User: An exposed tyrosine sits on a strand of my target, a PemK/MazF family toxin from an unclassified Corynebacterium. What helps a 70-residue minibinder fit around it?

Target: MRKRFGERLRGWRDGAVRAFRGPDPLDDALLQLTEQLGLAVDDEAAGTTVREAVTAARPAADVARSIVYAPDMDGHADSGEIVYAPVRLDGETEESHERAVVVIGRHRQELLGALISADERHADDHRWLYIGTGAYESGARPSWVRLDKVLIVPESGIRRSGTVLPRRRFERIAHRLRSDHGWT

Starting binder: SLEELERRNQRLARAFIRTYRRFARRLRRLFEEGASPEDYIRFIRRYRRFLRRYAEREEEIEEMMEEAMQ

Reply: That tyrosine, Y130, lies near the target's T133, between an arginine-rich helix and a hydrophobic patch. The binder covers this surface with two helices. All structures and binding effects here are computed, with no experimental test. Each variant is compared with the template, the best design so far.

User: What does Q10->E do in the binder's first helix?

Reply: Predicted affinity decreases. Glutamate touches the target's A123 and Y130 but loses glutamine's hydrogen bond to W144, perhaps because it cannot donate one. Q10 stays.

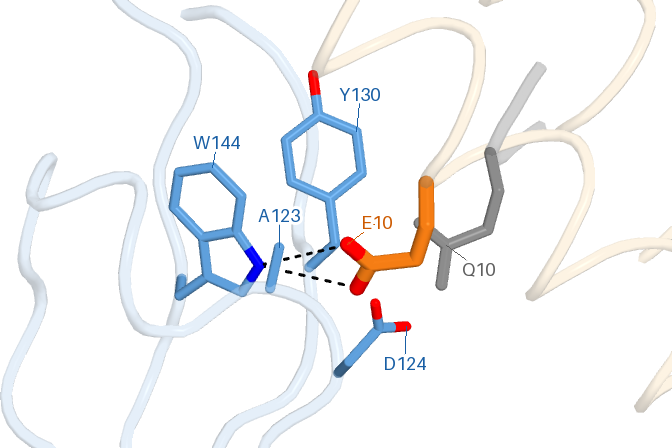
Q10->E near target A123, D124, Y130 and W144, with the old side chain gray, the new one orange and target residues blue. In every panel, a dashed line is a polar contact in that particular model; the text goes by what most predictions agree on, which may be fewer bonds.

User: And A13->G, A24->W and Y54->H together?

Reply: This variant scores above the start and becomes the template. In the first helix, G13 only grazes the target's Y130, while W24 reaches target F20 instead of L26. In the second, H54 keeps contact with target T133 but drops the hydrogen bond to Y130. No single mutation can be credited.

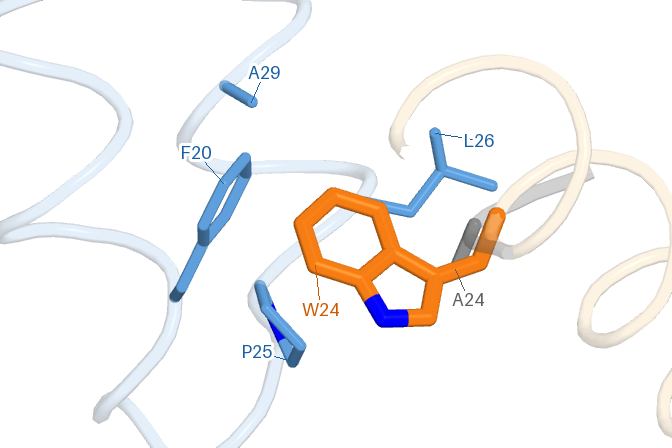
A24->W beside target F20, P25, L26 and A29.

User: How about N9->M in the first helix?

Reply: By the model, it is much less likely to bind. Both side chains rest against the target's Y130, while the binder's neighboring Q10 loses its packing on A123 and Y130. Little in the contacts explains so large a drop.

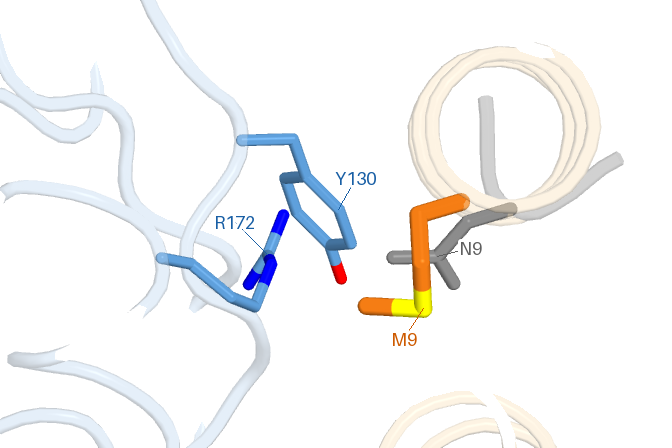
N9->M with target Y130 and R172.

User: What about E58->A in the second helix?

Reply: Predicted affinity falls sharply, and the binder has no reliable placement. Glutamate hydrogen-bonds to the backbone and side chain of target T133, lies against G132 and forms a salt bridge with R169. Alanine's methyl group cannot make those polar bonds, which suggests E58 is an anchor.

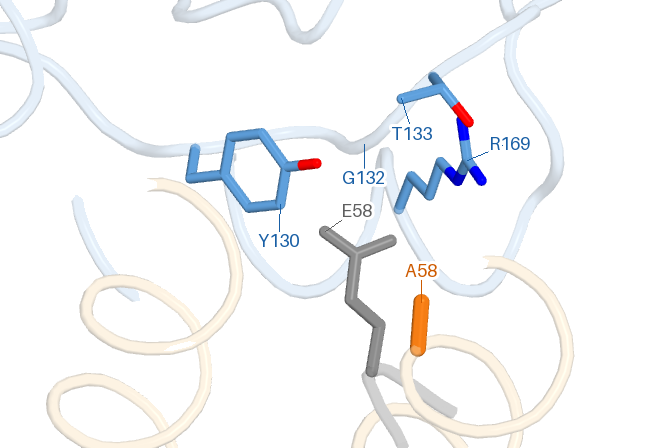
E58->A among target Y130, G132, T133 and R169.

User: Suppose F31->M, H54->N and E63->R are combined.

Reply: The combination scores below the template. N54 hydrogen-bonds to the target's T133 and R63 leans on R168, but M31 loses phenylalanine's contacts with target W12 and R13. Lost aromatic packing or like charges meeting could be responsible, though neither is isolated.

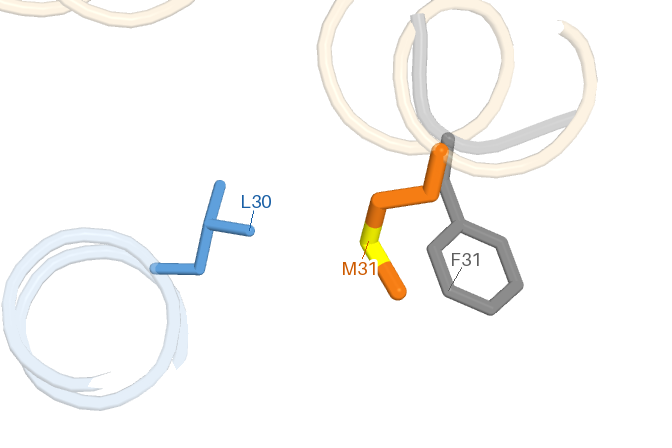
F31->M near target L30, with the old binder overlaid on the new pose.

User: What happens with M69->Y, near the binder's C-terminus?

Reply: It scores far below the template, and its position on the target becomes uncertain. Methionine lies against the target's R172 and H175, where a flexible chain may fit more easily than a rigid ring.

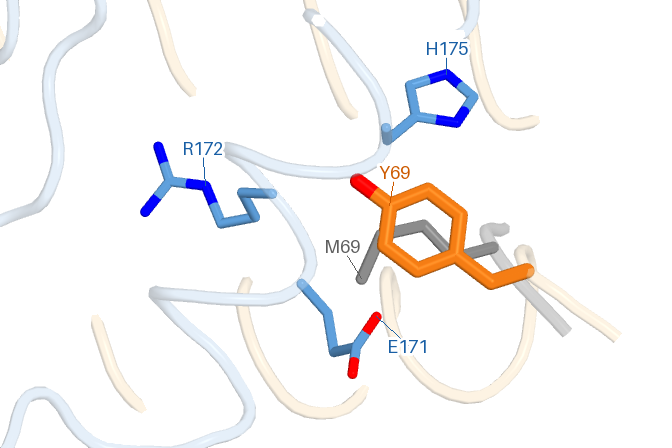
M69->Y beside target E171, R172 and H175.

User: And E6->F, early in the first helix?

Reply: Predicted affinity is essentially unchanged, so E6 stays. A salt bridge to the target's R176 gives way to ring contacts with L129, R172, H175 and R176. The binder shifts, and its N9 and Q10 find new hydrogen bonds while Q10 loses the one to target W144. Gains and losses may cancel.

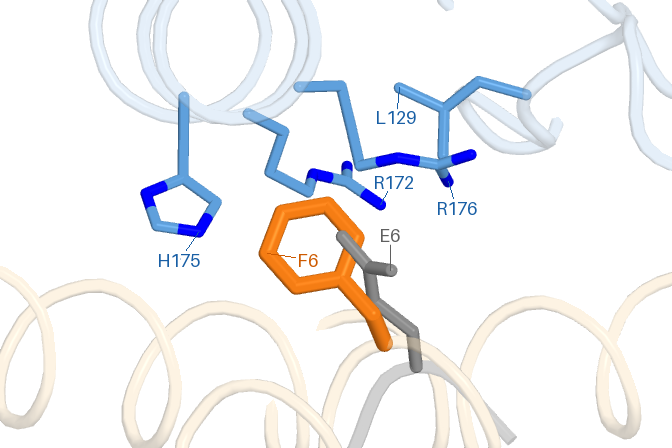
E6->F with target L129, R172, H175 and R176.

User: What does Y20->R do, midway along that helix?

Reply: The model makes it less likely to bind. Tyrosine presses against the target's L26 and hydrogen-bonds to its backbone. Arginine only brushes target A140 and R141, whose positive charge may be unwelcoming.

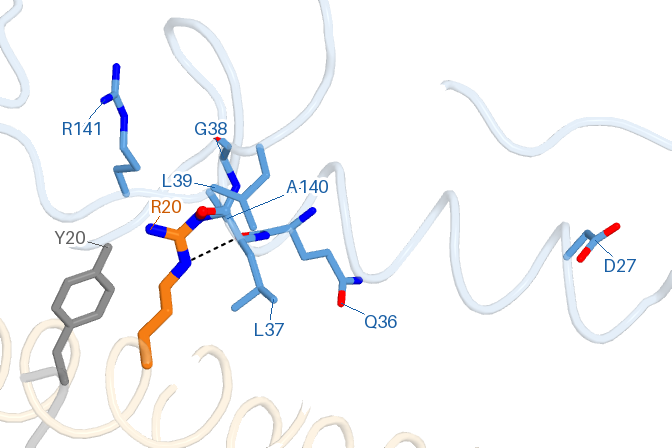
Y20->R near target D27, Q36, L37, A140 and R141.

User: How does Y47->F fare in the second helix?

Reply: It scores level with the template and is not kept. Removing the hydroxyl ends a hydrogen bond to the target's D27, and in a shifted pose the ring moves from L26 and L30 to L33. That bond appears dispensable.

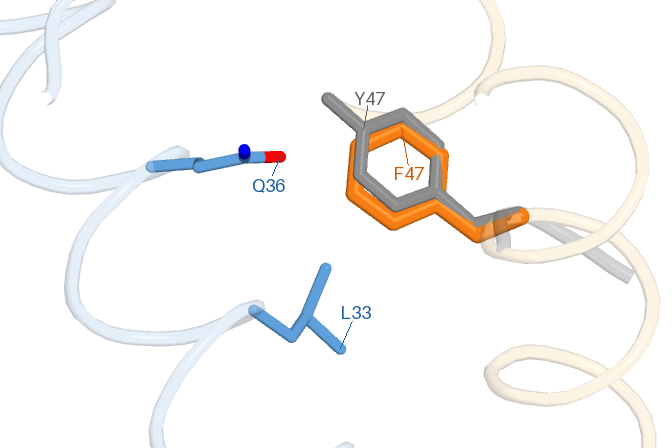
Y47->F near target L33 and Q36, with the old binder overlaid on the new pose.

User: What about G34->I, in the loop between the helices?

Reply: Predicted affinity holds steady. Isoleucine reaches the target's L9, where glycine has no lasting contact, but the added touch brings no evident benefit. G34 remains.

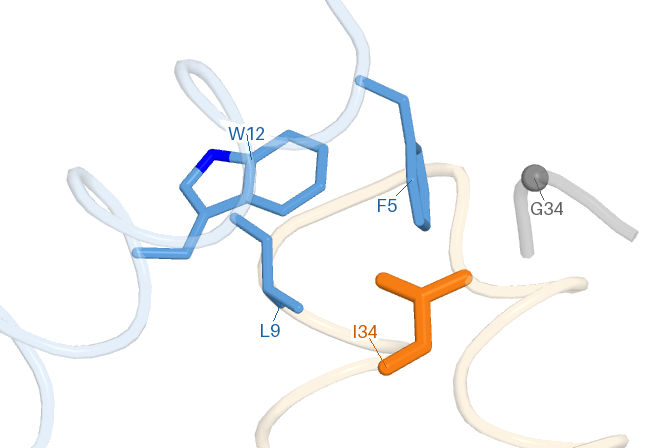
G34->I near target F5, L9 and W12, with the old binder overlaid on the new pose.

User: And Y20->W, Y40->F and E62->Y at once?

Reply: Together they are far less likely to bind, by the model. W20 trades the target's L26 for L37, and F40 loses touch with target W12 and L33. Y62 hydrogen-bonds to the backbone of target I131 but gives up salt bridges to R169 and R172. Losing that charge pairing may matter, but the three effects cannot be separated.

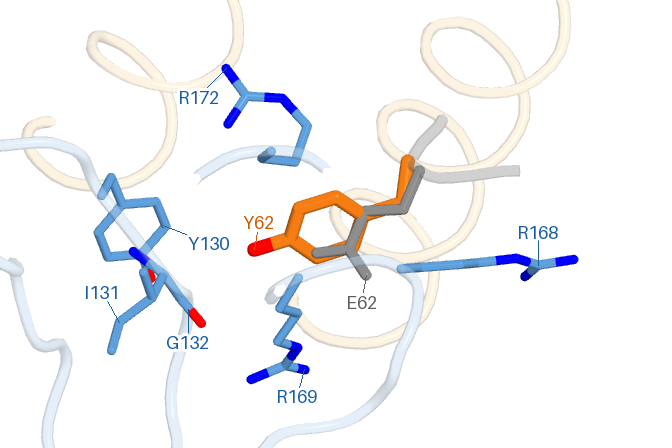
E62->Y among target Y130, I131, G132, R168, R169 and R172.

User: What does A55->L do in the second helix?

Reply: Predicted affinity increases greatly, making this the new template. Alanine has no stable partner on the target, whereas leucine reaches T133. The binder's H54 also gains a hydrogen bond to T133, and E58 regains one to target Y130. Leucine plausibly fills a gap and steadies these polar bonds.

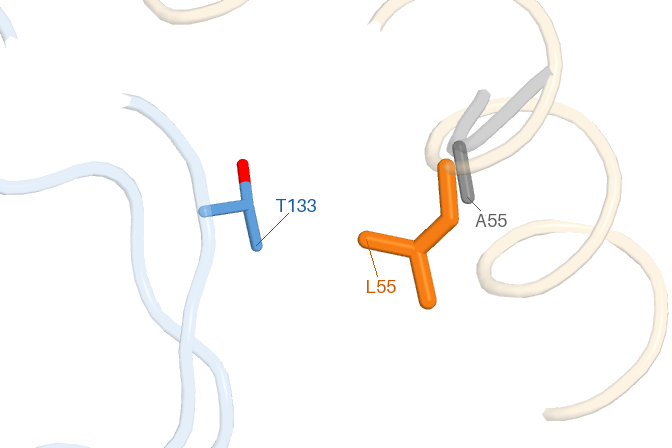
A55->L beside target T133.

User: And E63->Q, farther along?

Reply: It scores about the same, so the template stands. Glutamate only skims the target's R168, and glutamine makes no consistent contact. The binder's E59 pairs with R168 in this variant, perhaps making up for any loss.

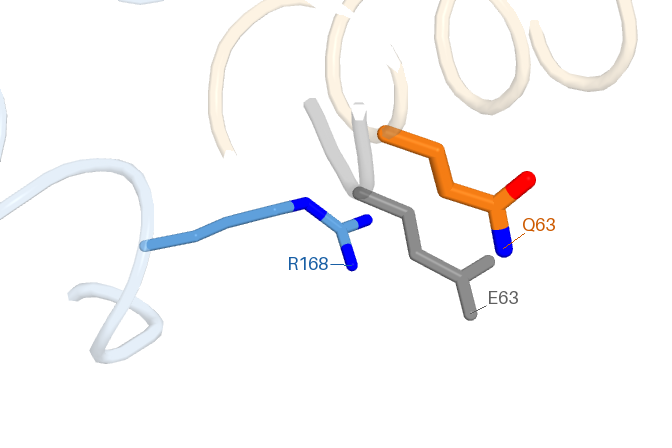
E63->Q near target R168.

User: What about N9->Y?

Reply: This one scores above the template and replaces it. As the pose shifts, tyrosine keeps the contact with target Y130, extends across I131, G132 and R172, and hydrogen-bonds to the I131 backbone. Given methionine's result, bulk alone seems insufficient, and a ring with a polar tip may be what suits this spot.

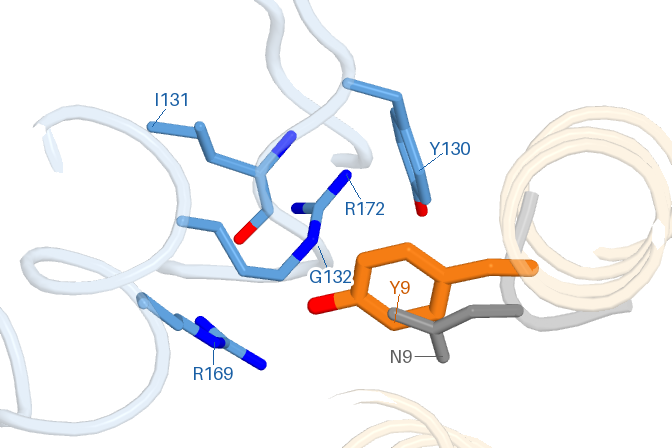
N9->Y with target Y130, I131, G132, R169 and R172.

User: And L55->E?

Reply: Predicted affinity drops steeply, and L55 stays. Glutamate loses the contact with target T133, while the binder's E58 loses its hydrogen bond to Y130 and L51 leaves target A140. Alongside alanine's result, this suggests the position needs nonpolar bulk.

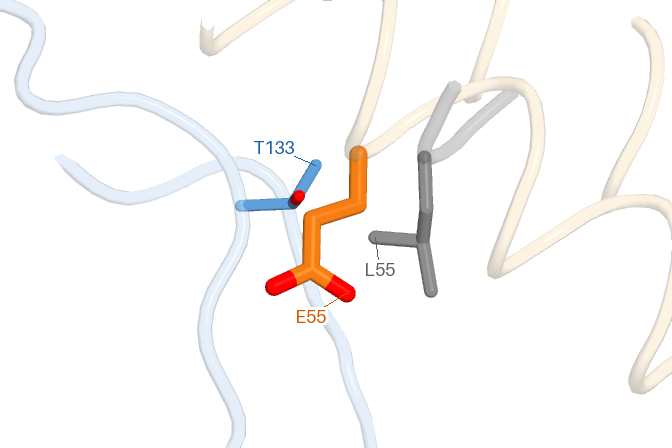
L55->E beside target T133.

User: Which design is best overall?

Reply: The one carrying N9->Y, A13->G, A24->W, Y54->H and A55->L. It scores far above the start, and its interface is confidently predicted.

Final binder: SLEELERRYQRLGRAFIRTYRRFWRRLRRLFEEGASPEDYIRFIRRYRRFLRRHLEREEEIEEMMEEAMQ

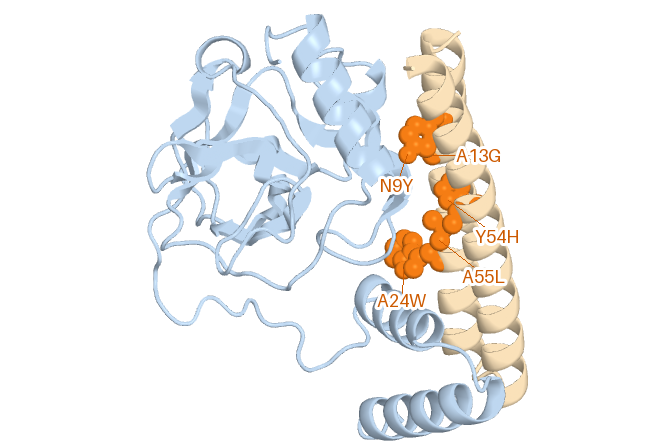
The final complex, with the target pale blue, the binder pale orange and the changed side chains as orange spheres.

User: So what does this target want from a binder?

Reply: The predictions favor a close fit along the target's Y130 to T133 strand. On the binder, that means glutamate at 58 to bond with T133 and R169, leucine at 55 against T133, and tyrosine at 9 to reach the I131 backbone. They also favor glutamine at 10 for target W144, tyrosine over arginine at 20, and flexible methionine at 69.

The binder's acidic E62 and E66 complement the target's arginines, and its W24, F31 and Y40 cover the hydrophobic patch, though none is tested alone. Binder positions 6, 34, 47 and 63 tolerate the single mutations tried. The changes to avoid, by the model, are alanine at 58, glutamate at 10 or 55, methionine at 9, arginine at 20 and tyrosine at 69.